Researcher: The target is an antibiotic biosynthesis monooxygenase from Chloroflexota.

Target sequence: MITEIAIFTAVAGKEEELAQGIIRGLDVIRQHPECISAHVTRCIEQPGRFMVTNSWSTLEAHTVDFREGPLFPQWRSHITGLFEGAPEVFHYQAF

Starting nanobody: EVQLVESGGGLVQTGDSLRLSCAASGSNVSYYLMAWFRQAPGKQRELVARVLGGGTASYADFAKVRFTISRDTAKQTVYLQMSSLRPEDTAVYYCAVIKGWDDYWGQGTQVTVSS

Folding the sequences together gives this model.
């Protein structure tokens, strides 16, 4: 099991739109058969900053199957234009 | 790598229609999300419309009634049909292809709407 952490910073003035876009986008991510869970939390100190926390069966389930599959454009379509730059995305495993 | 070339911008009058085109080359973009953005002087770049590979489109509120995005997969081209243009639509219009977390942009095409 692999944990994905993705950090998004909203475009100024688009914070609530991004929040709702991520919520809808998580429903797309959850459709993937190798997605175990998908959640979003909002930074208390910086309310325009959001942390998406997803669990995947394997690293490649996220970085290859999901990212190169048909669900990824659908996920992006809910948040395109609402965040700055690229999200910071890293993967974590138990040790 | 993806290369994008916008065309169809120009100077028009209030109430006119204009069709923007964006041709993609360098790789097959048929599966990727494509979008139009615009940026007026002194303002942030904003989304106008986006279209999925299957043709499903969505729009910013200001564009929902007056603008239509479409794509021709065989020509690797995305279009923005703009109608009932207003001076507020004056901006540089940018085409984008969304490939993973890599966004590819064209050079932009100027649209100027005179009163």
């Amino acid at each position: 099991m692999i944990t994905e952490i993705a950090i998004f910073t909203a475009v100024a003035g688009k914070e609530e739109e991004l929040a709702q876009g991520i919520i809808r986008g998580l429903d797309v991510i959850r459709q993937h058969p190798e997605c175990i869970s998908a959640h979003v939390t909002r930074c208390i100190e910086q309310p325009g900053r959001f942390m998406v926390t997803n669990s995947w069966s394997t690293l490649e389930a996220h970085t290859v199957d999901f990212r190169e599959g048909p669900l990824f454009p659908q996920w992006r379509s809910h948040i395109t234009g609402l965040f700055e730059g690229a999200p910071e995305v890293f993967h974590y495993q138990a040790f | 790598e993806v290369q994008l070339v916008e065309s169809g911008g120009g100077l028009v009058q209030t109430g006119d229609s204009l069709r923007l085109s964006c041709a993609a080359s360098g790789s097959n973009v048929s599966y990727y999300l494509m979008a139009w953005f615009r940026q007026a002087p002194g303002k942030q770049r904003e989304l106008v419309a986006r279209v999925l590979g299957g043709g499903t489109a969505s729009y910013a509120d200001f564009a929902k009634v007056r603008f239509t995005i479409s794509r021709d997969t065989a020509k690797q081209t995305v279009y923005l049909q703009m109608s009932s243009l207003r001076p507020e639509d004056t901006a540089v219009y940018y085409c984008a292809v969304i490939k993973g977390w890599d966004d590819y942009w064209g050079q932009g095409t100027q649209v100027t709407v005179s009163s």

Modeller: All structures and binding effects here are computed rather than measured, and they may be mistaken.

Researcher: Numbering each chain sequentially, the first mutant is Y31->G/G54->D. The binder's Y31, in CDR1, only grazes target P73, and G54, in CDR2, has no lasting contact. What happens?

Modeller: Predicted affinity is higher, so this becomes the parent. G31 still grazes P73, and D54 makes no stable contact. The contacts don't explain the gain, and neither replacement can be credited alone.

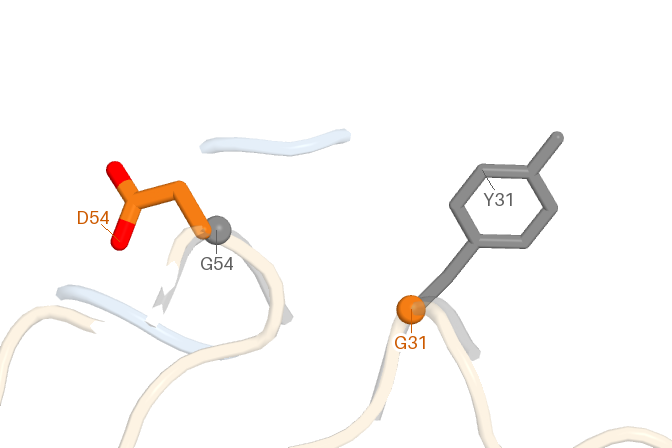
Y31->G/G54->D, with no target residue near enough to draw; close-ups show old side chains gray, new ones orange and target residues blue. Here and below, any dashes link polar atoms that lie close in one sampled model; the text goes by what most predictions agree on, which may be fewer bonds.

Researcher: What about L52->F/I98->F? L52 in CDR2 rests against target P73 and Q74, and I98 in CDR3 against target R76.

Modeller: That mutant is far inferior by the score. F52 adds target S77 to the old contacts, F98 adds T80, and binder Q44 gains a hydrogen bond to the target's A12 backbone. But binder L33 loses R76. One or both rings may disturb the fit, despite touching more of the target.

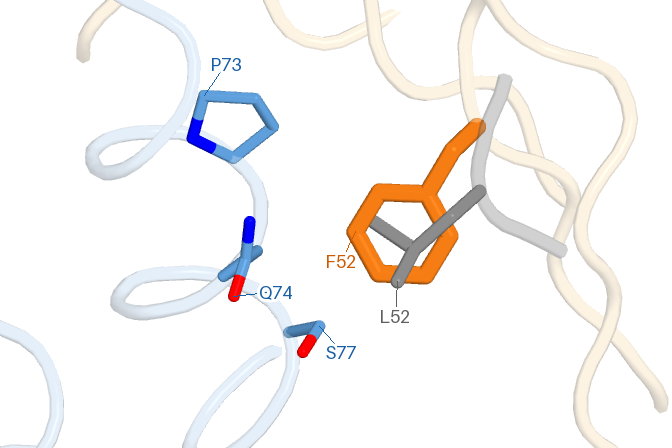
L52->F with target P73, Q74 and S77.

Researcher: L33, in CDR1, sits against R76 and S77 on a target helix. How does L33->V fare?

Modeller: Predicted affinity is much lower, and the binder can't be placed with confidence. Valine is shorter and branches closer to the backbone, so it probably can't fill leucine's space against the helix.

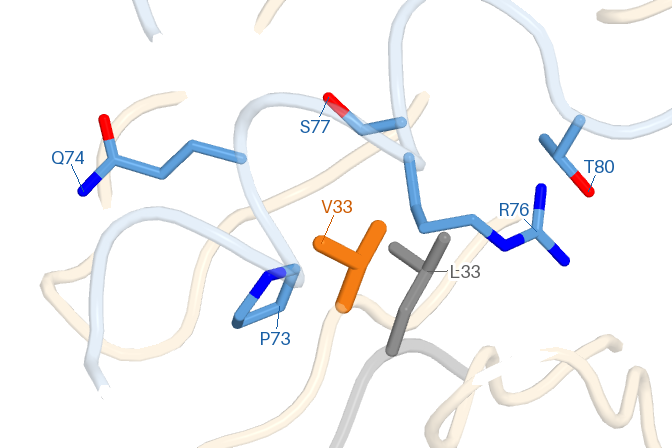
L33->V with target P73, Q74, R76, S77 and T80.

Researcher: And I98->Y/D103->F, both in CDR3? I98 leans on target R76, and D103 forms a salt bridge with it.

Modeller: By the score, it is far inferior to the parent. The binder adopts another pose, with Y98 against target T63 and H91, and F103 against T63. Losing the charge partner of R76 is a plausible cause, though the tyrosine could also contribute.

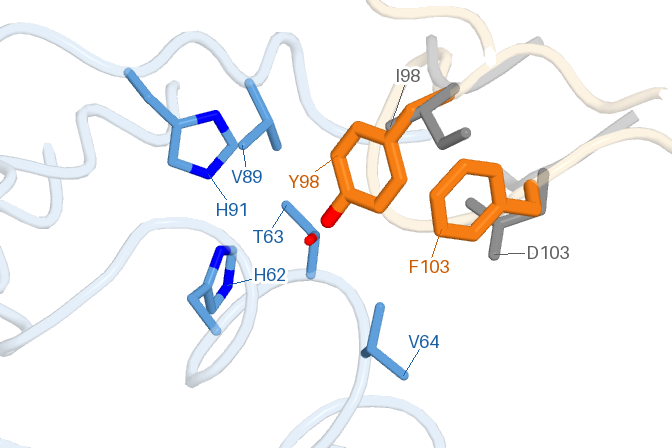
I98->Y/D103->F with target H62, T63, V64, V89 and H91, the parent overlaid on the mutant's pose.

Researcher: R50, in CDR2, lies against target S77 and hydrogen-bonds to its backbone. What does R50->A do?

Modeller: It leaves predicted affinity far lower, with no reliable pose. Alanine has neither arginine's reach nor its side-chain hydrogen-bond donors, so an anchor on the helix is presumably lost.

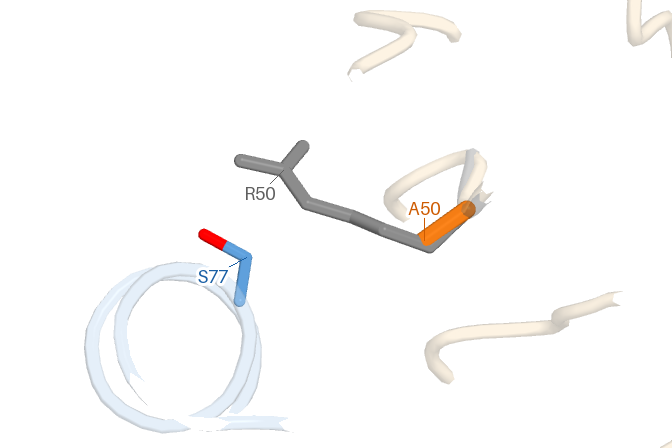
R50->A with target S77, the mutant overlaid on the parent's pose.

Researcher: Take L52->W, at the leucine touching target P73 and Q74.

Modeller: The mutant is greatly inferior by the score, and its placement is uncertain. Aromatic rings often stack well on proline, but tryptophan may be too bulky this close to the helix.

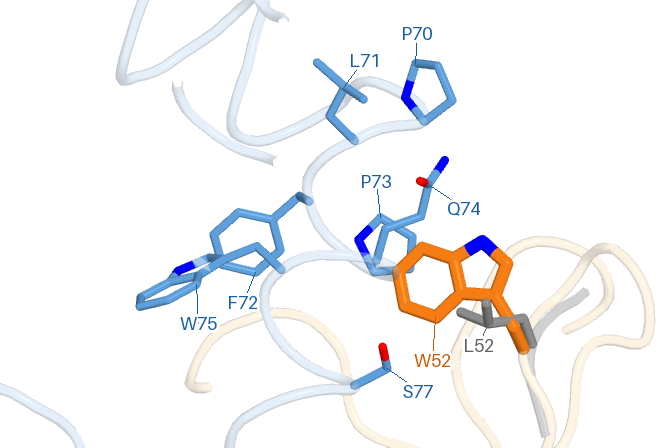
L52->W with target P70 through W75 and S77, the mutant overlaid on the parent's pose.

Researcher: And L52->P, at that same contact with P73 and Q74?

Modeller: Predicted affinity ends up much lower, with no trustworthy pose. Proline reaches less far and restricts the backbone, so it could both give up the packing and distort CDR2.

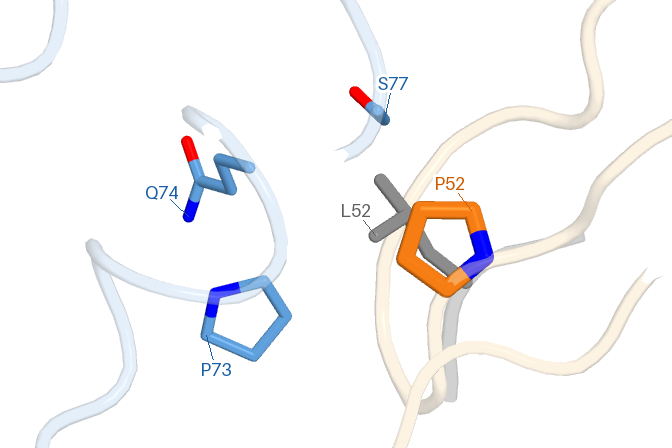
L52->P with target P73, Q74 and S77.

Researcher: G100, in CDR3, hydrogen-bonds through its backbone to target R76. What comes of G100->D?

Modeller: A far lower predicted affinity. D100 keeps the backbone bond, but binder I98 loses contact with R76. The carboxylate gains no salt bridge, so it may pay for shedding water without getting anything back.

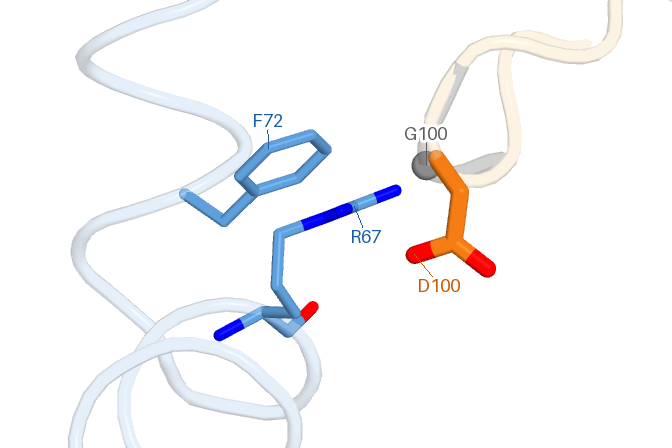
G100->D with target R67 and F72.

Researcher: How about L33->S, where the leucine meets target R76 and S77?

Modeller: It is far inferior by the score, and no dependable pose emerges. Small, polar serine probably leaves the leucine's nonpolar contact unfilled.

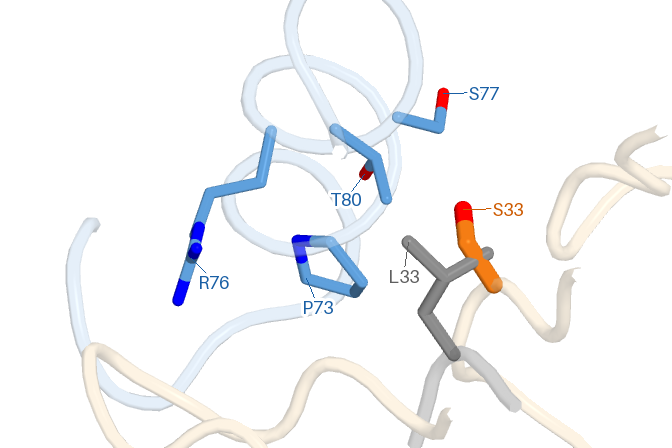
L33->S with target P73, R76, S77 and T80.

Researcher: L33->I/L52->V changes the leucine on target R76 and S77 and the one on P73 and Q74. What is the result?

Modeller: Predicted affinity is much lower, and the binding position is uncertain. Both replacements stay hydrophobic but move the branch nearer the backbone. That suggests shape matters, although either one could be responsible.

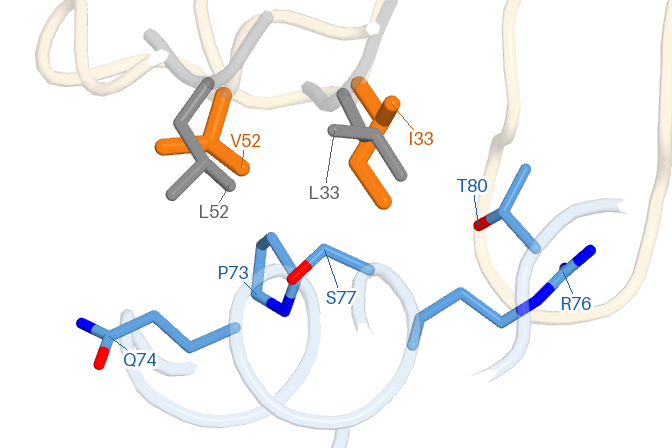
L33->I/L52->V with target P73, Q74, R76, S77 and T80.

Researcher: What of I98->M, at the isoleucine resting on target R76?

Modeller: This mutant is superior by the score and becomes the parent. M98 keeps R76 and also reaches target T80, a turn further along the chain. Its flexible, unbranched side chain probably extends the packing without pushing its neighbours aside.

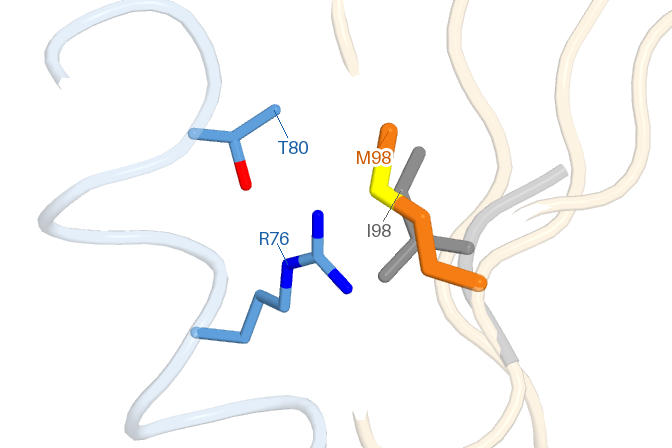
I98->M with target R76 and T80.

Researcher: D102, in CDR3, has no persistent contact with the target. Does D102->K matter?

Modeller: Predicted affinity is essentially unchanged, so the parent stays. K102 finds no partner either, and binder W101 loses a contact with target R67. Charge seems to matter little at this position, and that lost contact appears dispensable.

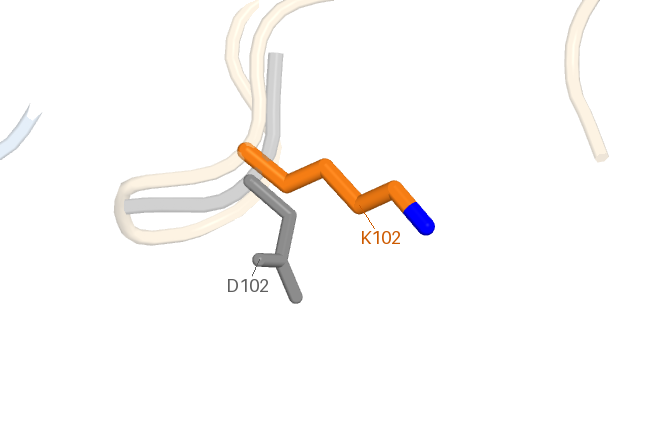
D102->K, with no target residue near enough to draw.

Researcher: Consider G100->Y, at the glycine whose backbone bonds to target R76.

Modeller: It is about level by the score and isn't carried forward. Y100 keeps the bond and lies against target R67, E68 and F72, while binder W101 loses R67. The new packing brings no net gain. Since a large ring fits, aspartate's problem was probably its charge rather than its size, perhaps because E68 is nearby.

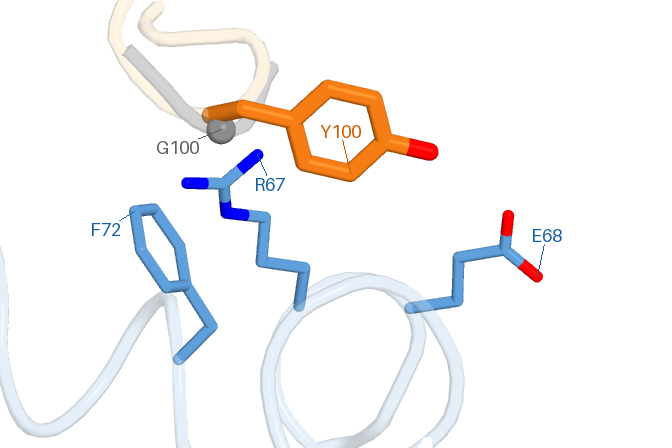
G100->Y with target R67, E68 and F72.

Researcher: What happens with L33->Y, replacing the leucine against target R76 and S77?

Modeller: Much lower predicted affinity, without a credible pose. Tyrosine may overfill a space that valine and serine underfill, which points to a close fit around leucine.

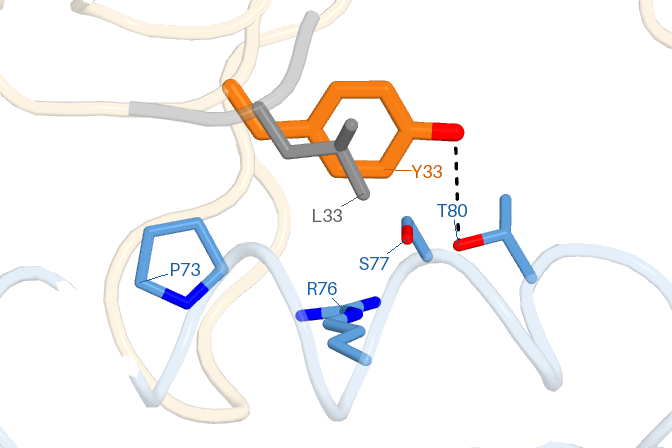
L33->Y with target P73, R76, S77 and T80.

Researcher: And L52->T, at the leucine lying on target P73 and Q74?

Modeller: By the score, the mutant is markedly inferior. T52 only brushes those two residues, and binder W101 loses target R67. Threonine is probably too short and polar to supply leucine's packing.

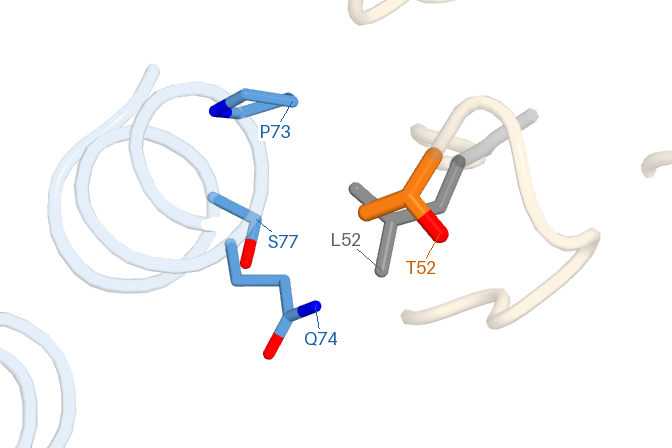
L52->T with target P73, Q74 and S77.

Researcher: S58, in CDR2, makes no stable contact with the target. How does S58->G do?

Modeller: Predicted affinity is higher, and this mutant takes over as the parent. G58 has no lasting contact either, so the contacts leave the gain unexplained. Glycine might let CDR2 settle differently, but that is conjecture.

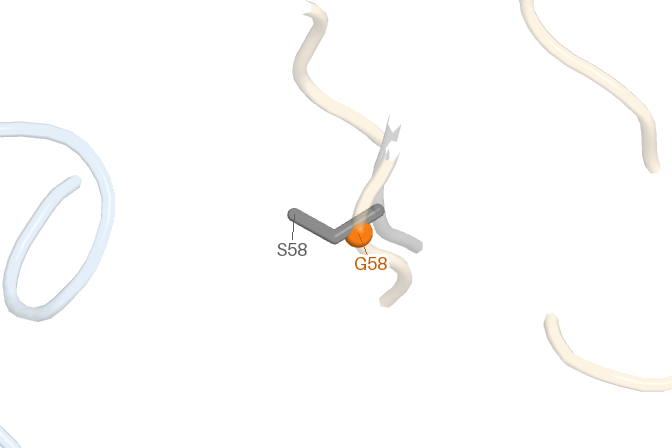
S58->G, with no target residue near enough to draw.

Researcher: Which design is best overall?

Modeller: The one carrying Y31->G/G54->D/S58->G/I98->M. Its predicted affinity is far higher than the starting nanobody's, and its interface is modelled with confidence.

Final sequence: EVQLVESGGGLVQTGDSLRLSCAASGSNVSGYLMAWFRQAPGKQRELVARVLGDGTAGYADFAKVRFTISRDTAKQTVYLQMSSLRPEDTAVYYCAVMKGWDDYWGQGTQVTVSS

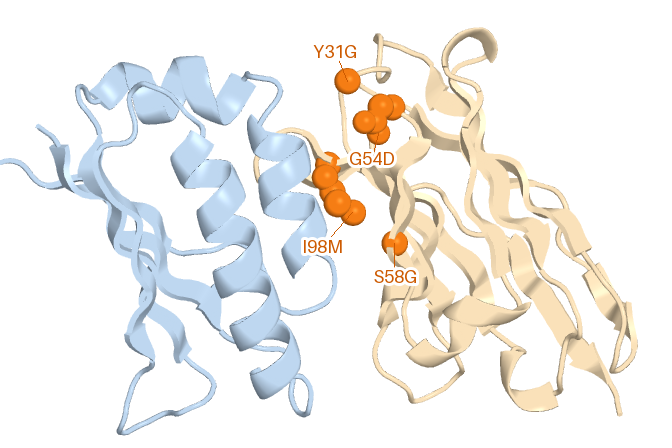
The whole final complex, with the target pale blue, the binder pale orange and the side chains that differ from the start as orange spheres.

Researcher: So what does this target want from a binder?

Modeller: The predictions favor a close fit along the target's stretch from F72 to G81, centred on R76. The binder meets that arginine with a backbone hydrogen bond from position 100, a salt bridge from D103, and packing from L33 and M98. Binder W101 lies against target F8, F72, W75, R76, I79, F83 and P87, a largely hydrophobic patch that suits a big aromatic ring. Binder framework residues F37 and L47 cover target T80, with F37 also touching G81. Those three binder residues are never replaced, so their importance is inferred from contacts alone.

Among the side chains tried, the predictions favor leucine at binder positions 33 and 52, arginine at 50 to bond with the target's S77 backbone, and flexible methionine at 98 to span R76 and T80. Keeping the acid at 103 looks prudent, though it is never changed alone. Position 100 accepts glycine or tyrosine, and 102 accepts either charge. G31 with D54, and G58, are favored for reasons the contacts don't reveal.

They argue against shrinking or enlarging either leucine, trimming R50 and putting aspartate at 100. Aromatic rings at 98 are suspect, but appear only alongside other replacements. Extra contacts alone don't ensure higher predicted affinity, and they seem most useful when the existing fit around R76 survives.